A lone arginine, set between two isoleucines on a β-strand, marked the site addressed here on Maturase K from Rotaria, whose sequence as given may be a single domain. The binder was a 71-residue minibinder. All structures and binding outcomes below were predicted by computation, and none came from an assay.

Target sequence: MWRIAYPNVTGIRISSQLLMLSKLIDNPIIIPIFKQIKMMKLITETFYFPSNFALKFVQRFPSLIDIELHVLLSFDNCVSVINTFLIYLENLHYVKSNCYQDTLFDDPFSRDYIIKNRRRSFPGNIVDEEKVIVKNNGEVIQIWLI

Starting binder: EDDKDKETLTLVLEREDKDGKKSYVPLELIVDKDNADKLKKIIEKIVKDVEEEFVRNNDGGDVKVKIKIKN

Co-folded model of the target and the binder:
Amino acid sequence: MWRIAYPNVTGIRISSQLLMLSKLIDNPIIIPIFKQIKMMKLITETFYFPSNFALKFVQRFPSLIDIELHVLLSFDNCVSVINTFLIYLENLHYVKSNCYQDTLFDDPFSRDYIIKNRRRSFPGNIVDEEKVIVKNNGEVIQIWLI
Amino acid sequence: EDDKDKETLTLVLEREDKDGKKSYVPLELIVDKDNADKLKKIIEKIVKDVEEEFVRNNDGGDVKVKIKIKN
């Protein structure tokens, strides 16, 4: 029985300082609104996105199609966070992450690695191998899945 | 997409330090125009709790915080 219609929020641009507040991210009034959001731009160059927050993030935003991270990430956190998105976000089409800490990039995401993990995580989905593109310039990584 | 049925609800967290210097932390939500007022009312219900947590996380003493909703 459907009694309450939630507002259809499709996109969010938010500071990580606000997003990580429990009174926002864990608020039962907000959780169903966040679950329908398709586009995320997470901003602030002065605040870390901890890798242990990534699991809660994908729980709250399971419908994300496009993600841009403009936050301060170490190399290891960047890899961990993006891996979490690839494993749990079934509808993901695009990820961009700005990693502002100085790192020596070993190539953490080969095209074959991404295809293998998407197929393992979502075996009912068709992965078009020709559409998987990875661009990494040492400061920014971009992944297209569609 | 340039969708004329969409509206951006903008919230701004205004932070004022002890010297009166202000900084701003934005939040933008893209929502159907028909639902913008409902979303605003939902946000208004939680704003005080969010403000109080933000102040607590910044040691509470020398920082004033106010979330403003802009149309």
């Amino acid at each position: 029985m459907w009694r309450i219609a939630y507002p259809n929020v499709t996109g969010i641009r938010i500071s990580s300082q606000l997003l990580m507040l429990s009174k926002l991210i864990d608020n039962p009034i907000i959780i169903p609104i966040f679950k329908q959001i398709k586009m995320m731009k997470l901003i602030t160059e002065t605040f870390y996105f901890p890798s242990n927050f990534a699991l809660k993030f994908v729980q709250r935003f399971p419908s994300l199609i496009d993600i841009e991270l403009h936050v301060l990430l170490s190399f290891d956190n960047c890899v961990s966070v993006i891996n979490t998105f690839l494993i749990y976000l079934e509808n993901l089409h695009y990820v961009k992450s700005n990693c502002y800490q100085d790192t020596l990039f070993d190539d953490p995401f080969s095209r074959d690695y991404i295809i293998k993990n998407r197929r393992r995580s979502f075996p009912g989905n068709i992965v078009d191998e020709e559409k998987v593109i990875v661009k990494n310039n040492g400061e920014v990584i971009q992944i297209w899945l569609i | 997409e340039d969708d004329k049925d969409k509206e951006t609800l903008t919230l701004v967290l205004e932070r004022e330090d002890k010297d009166g210097k202000k900084s701003y932390v934005p939040l933008e939500l893209i929502v159907d125009k028909d639902n913008a007022d409902k979303l605003k009312k939902i946000i208004e219900k939680i704003v005080k709790d969010v403000e109080e947590e933000f102040v607590r996380n910044n040691d509470g003493g020398d920082v004033k915080v106010k979330i403003k909703i802009k149309n």

In the starting model, the binder's second strand paired with target T10, G11 and R13, and binder E28 formed a salt bridge with that arginine. The binder's helix ran from target P7 past I33 and I30 to L21–L24. A script chose the mutations, and each variant was made from, and compared with, the best design so far, called the working design.

Round 1 tested N57I, which was predicted to be neutral and was not kept. At this position on the binder's helix, asparagine and isoleucine both only grazed target L21, so the added hydrophobicity apparently found little to bury.

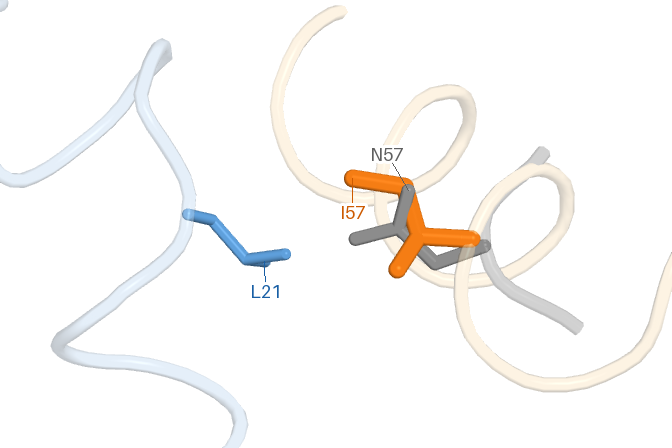
N57I beside target L21, with the old side chain gray, the new one orange and target residues blue. The close-ups each come from a single predicted structure, whose polar contacts are dashed; a bond that most other predictions lack is treated as absent in the text.

In round 2, L27F/E28I/I30K/V31S, all on the second strand, was neither superior nor inferior by the score and was set aside. Binder F27 kept the leucine's contacts with target I12, I14 and L18 and added L24, while I28 gave up the salt bridge to target R13. The backbone hydrogen bonds survived, which may explain the tolerance, although gains and losses could also have cancelled.

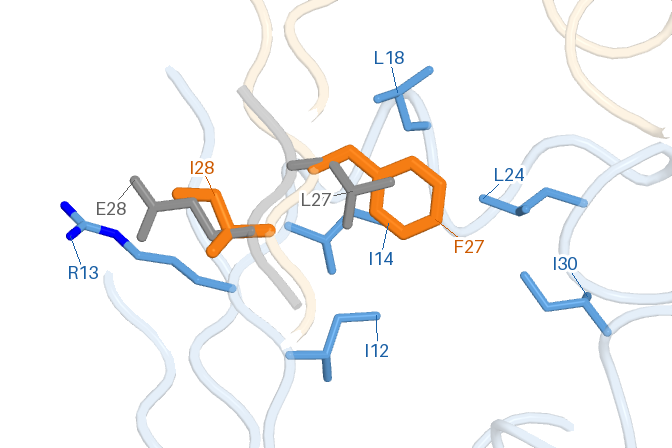
L27F/E28I with target I12, R13, I14, L18 and L24.

K38M, in round 3, was expected neither to help nor to hurt. On the helix, methionine rested against target A5 and P7, which lysine had only brushed. This closer contact with a loop brought no clear predicted gain, and lysine stayed.

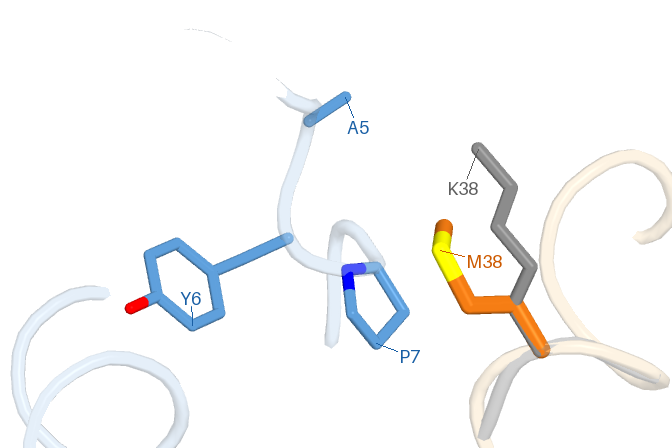
K38M with target A5, Y6 and P7.

Round 4 introduced V25F, which was predicted to be beneficial and was carried into the working design. Valine, on the second strand, had hardly reached target S15, Q17 and L18, whereas phenylalanine lay against all three. The larger ring probably covered surface that the short side chain had left open. Binder F54 also gained contact with target L18, but it had done so in the neutral rounds 2 and 3, making the ring the likelier cause.

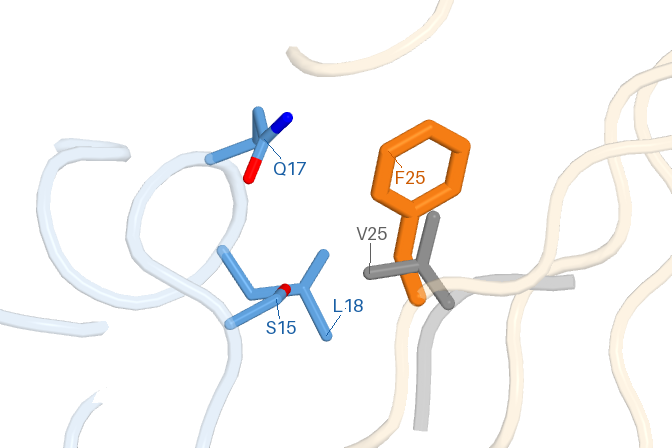
V25F with target S15, Q17 and L18.

The round 5 variant, L11Q/E28R/I30L/I42A, was far inferior by the score and was discarded. Binder R28 put a positive charge beside target R13 in place of the salt bridge. On the helix, A42 retained just a trace of contact with target I29, where isoleucine had met P7, I29 and I33. Binder Q11 lost a marginal contact with target L18, and L30 preserved the strand pairing. Repulsion and lost hydrophobic bulk were both plausible causes, but neither was isolated.

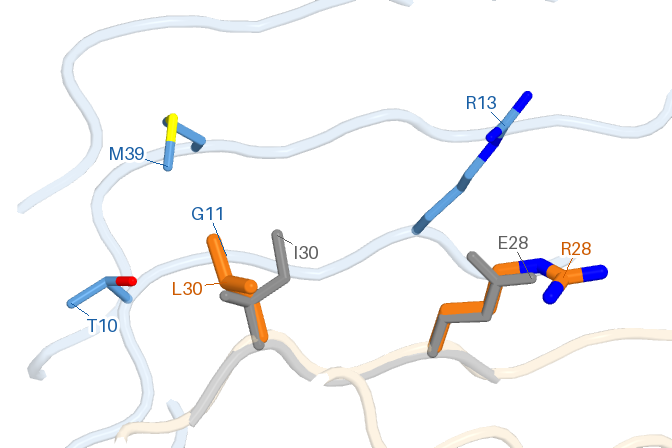
I30L/E28R with target T10, G11 and R13.

Round 6 combined P26R/L29Q/D32N/E53Y, which was predicted to be strongly deleterious and was rejected. No reliable complex emerged, so only the former contacts could be read. Binder L29 had lain against target V9 and I12, and E53 had hydrogen-bonded to target S22 and K23. Binder P26 had paired with target S15, and D32 had skimmed N8. A polar amide at a hydrophobic contact, or a bulky ring replacing the glutamate, could have been responsible.

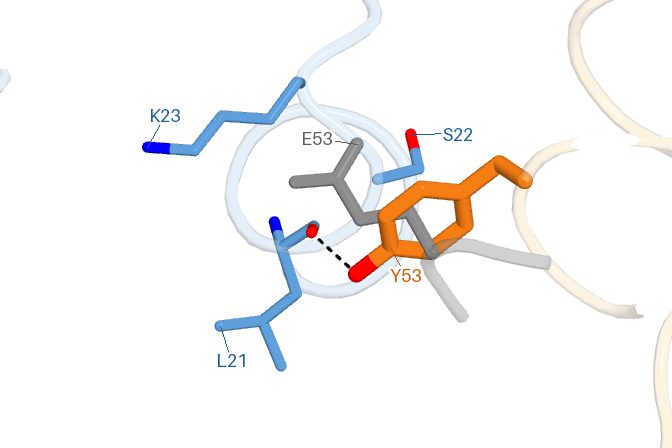
E53Y with target L21, S22 and K23.

F25V/K38I/E53D/N71K, in round 7, was expected to hurt and was not adopted. Back at valine, binder position 25 kept target L18 but released S15 and Q17, and neighbouring binder P26 lost its backbone bond to target S15. Isoleucine at 38 could not make the hydrogen bond to the target A5 backbone that lysine made in the working design. The shorter binder D53 retained the glutamate's hydrogen bonds, and K71 stayed clear of the target. Losing the ring fitted round 4, though the other mutations may have contributed.

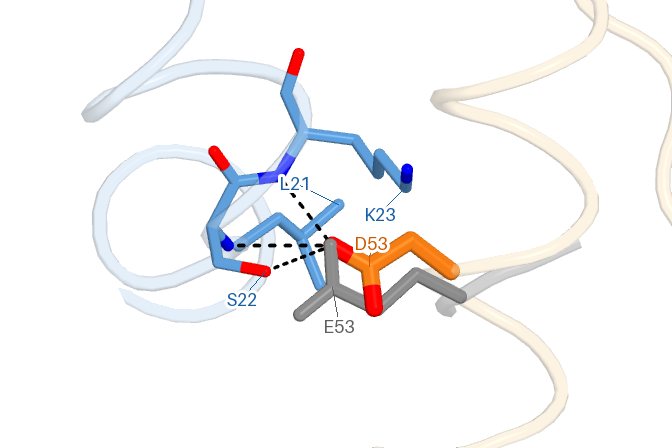
E53D with target L21, S22 and K23.

For L13I, in round 8, the prediction was neutral, and leucine was retained. Both isomers touched target L18 from the binder's first strand, suggesting that this contact was insensitive to side-chain branching.

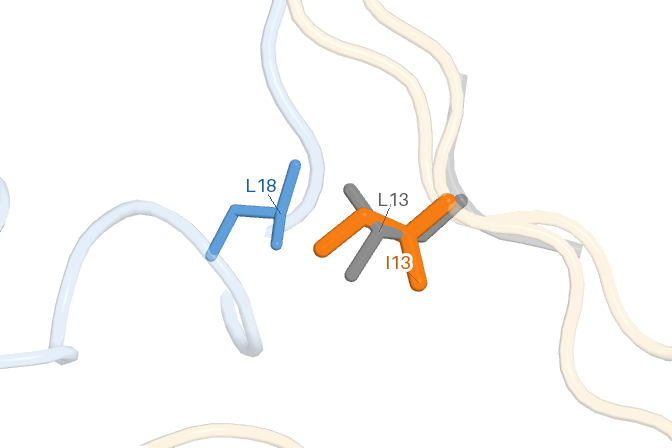
L13I with target L18.

Round 9 tested L29E, which was expected to hurt severely and was dropped. The variant could not be placed on the target with confidence. Leucine had extended from the second strand onto target V9 and I12, where a carboxylate would presumably shed water without finding a compensating partner. As a single mutation, it singled out position 29 and made L29Q a stronger suspect in round 6.

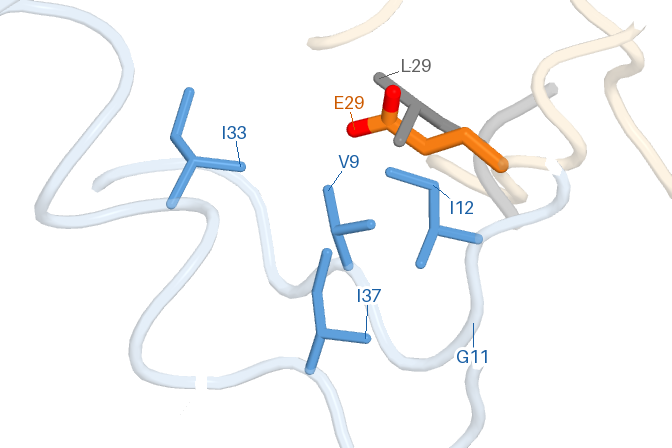
L29E laid onto the working design's pose, with target V9, I12, I33 and I37.

At the same position, L29M was predicted to be neutral in round 10 and was not taken up. Methionine held the contacts with target V9 and I12 and extended to F34. Together with round 9, this suggested that the pocket needed a nonpolar occupant, with some latitude in shape and little reward for extra reach.

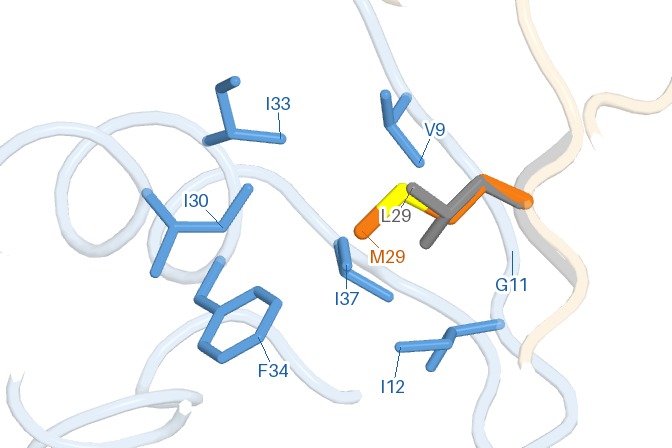
L29M with target V9, I12, I30, I33 and F34.

Round 11 brought P26Y, which was level with the working design by the score, so proline remained. Tyrosine kept the second strand's backbone pairing with target S15 and added a hydrogen bond through its own backbone, plausibly using the amide hydrogen that proline lacks. It also lost proline's contact with target I43, which may have offset the gain.

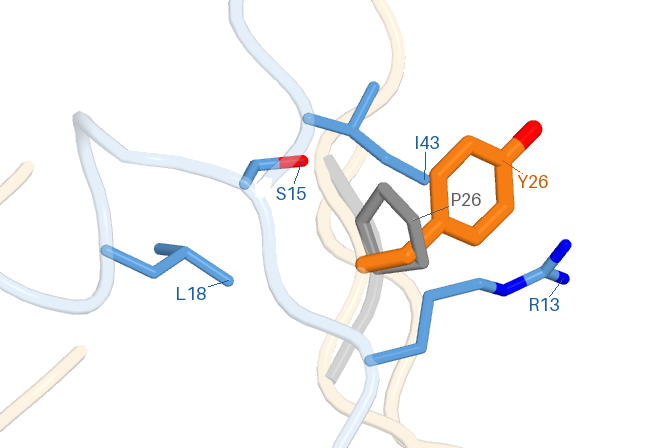
P26Y with target R13, S15, L18 and I43.

D49N, in round 12, was expected to make little difference and was left out. This helix position traded contact with target K23 for a hydrogen bond to target N27. A negative charge near that lysine therefore seemed dispensable.

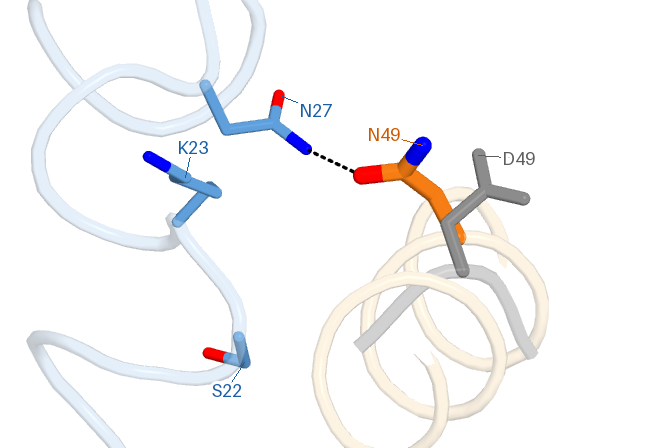
D49N with target S22, K23 and N27.

In round 13, L11R/F25Y/V31K/F54E was predicted to be highly deleterious and was discarded. The model offered no dependable binding arrangement. Previously, binder F54 had covered target L18 and L21, V31 had met target V9, and L11 had lightly touched target L18. All three became charged, while the ring at 25 acquired a hydroxyl. Charge against hydrophobic surface was a likely cause, possibly with disruption of the binder's own core, but no one mutation could be blamed.

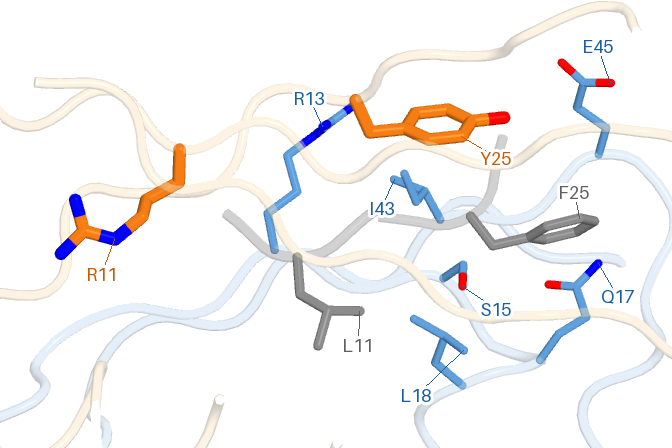
F25Y/L11R laid onto the working design's pose, with target R13, S15, Q17 and L18.

Round 14 introduced I30T/N35Q/N58Y/K68F, which was superior by the score and became the working design. In the loop after the helix, binder Y58 reached target Q17 and F47, whereas asparagine had made no lasting contact. In the loop before it, the longer Q35 kept target P7 and hydrogen-bonded to the target N8 backbone. Binder T30 preserved the strand pairing, and F68, on the third strand, stayed off the interface. The aromatic contact and the hydrogen bond were reasonable explanations, but the credit could not be divided.

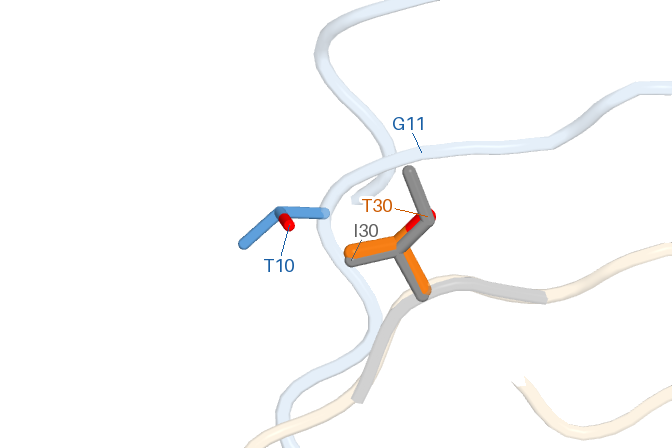
I30T with target T10 and G11.

P26V was predicted to be neutral in round 15 and was not retained. Like tyrosine earlier, valine added a backbone hydrogen bond to target S15 and gave up I43, while binder L13 lost contact with target L18. Three dissimilar residues had now performed alike, pointing to a mainly backbone role for position 26.

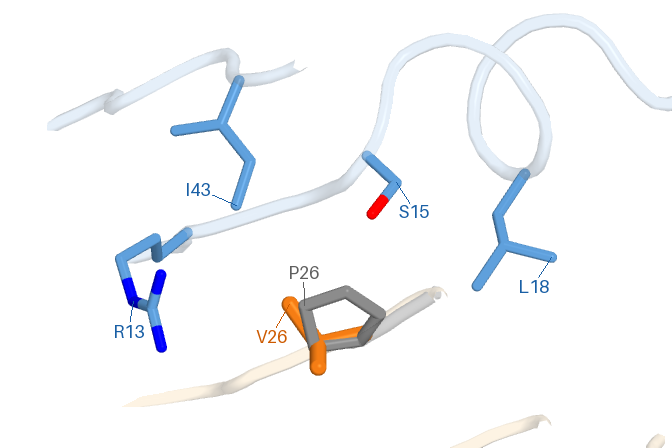
P26V with target R13, S15, L18 and I43.

Round 16 tested N57T, which was expected to leave binding essentially unchanged, and asparagine stayed. Threonine only skirted target L21, as the other residues there had, consistent with a position at the rim of the interface.

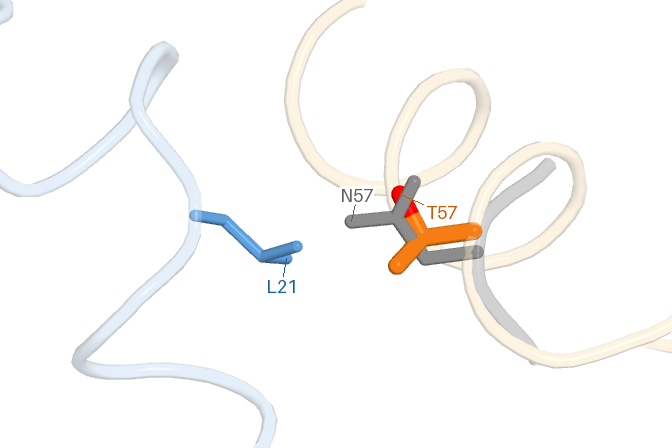
N57T with target L21.

With F25L/L29V/V31A/E53R, round 17 gave a variant that was inferior by the score and was not kept. Binder R53 lost the glutamate's hydrogen bonds to target S22 and the S22 and K23 backbone, and brought a positive charge near that lysine. Binder L25 no longer reached target L18, and Y58 left target Q17. The smaller V29 and A31 kept their partners, though perhaps less snugly. Lost hydrogen bonds and thinner hydrophobic cover may both have mattered.

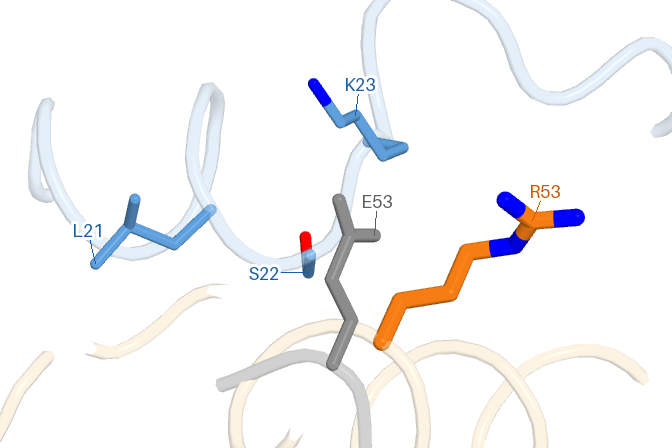
E53R with target L21, S22 and K23.

In round 18, L27K/E28L/E53R/Y58K was expected to hurt greatly and was rejected. No trustworthy complex was obtained. Lysines replaced binder L27, which had sat against target I12, I14 and L24, and binder Y58, which had met target Q17 and F47. Both glutamates' polar interactions were also forfeited. Because E53R and loss of the salt bridge had each appeared in variants that still docked, the lysines were natural suspects, though an accumulation of losses was also possible.

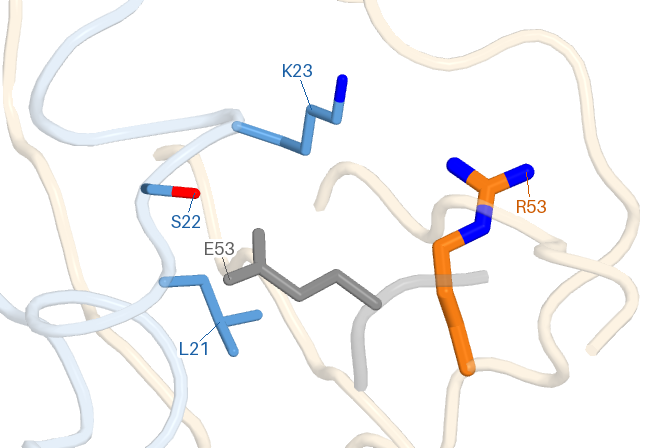
E53R laid onto the working design's pose, with target L21, S22 and K23.

The best design overall was that of round 14, carrying V25F/I30T/N35Q/N58Y/K68F. It was far superior to the starting binder by the score, and its interface was predicted with confidence.

Final binder: EDDKDKETLTLVLEREDKDGKKSYFPLELTVDKDQADKLKKIIEKIVKDVEEEFVRNYDGGDVKVKIFIKN

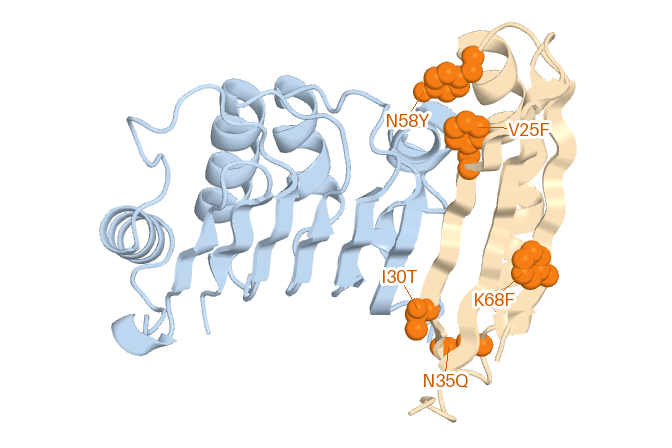
The whole final complex, with the target pale blue, the binder pale orange and side chains that differ from the start as orange spheres.

The predictions favored a binder strand paired through its backbone with target T10, G11, R13 and S15, with varied side chains tolerated at binder positions 26 and 30. The clearest side-chain preferences were leucine or methionine at 29, against target V9 and I12, and phenylalanine at 25, over target S15, Q17 and L18. Evidence from combined mutations further favored sizeable hydrophobic residues at binder 27, 42 and 54, and an acidic residue at 53 to hydrogen-bond with target S22 and K23. Tyrosine at 58 and glutamine at 35 extended the interface, but were favored only as part of a group.

The predictions argued against charge on the hydrophobic contacts, most firmly at binder 29. More tentatively, they disfavored smaller side chains at 25 and 42, and positive charge facing target R13 or K23, although the salt bridge to R13 did not appear essential. Substitutions tried singly at binder 13, 38, 49 and 57 offered little predicted benefit.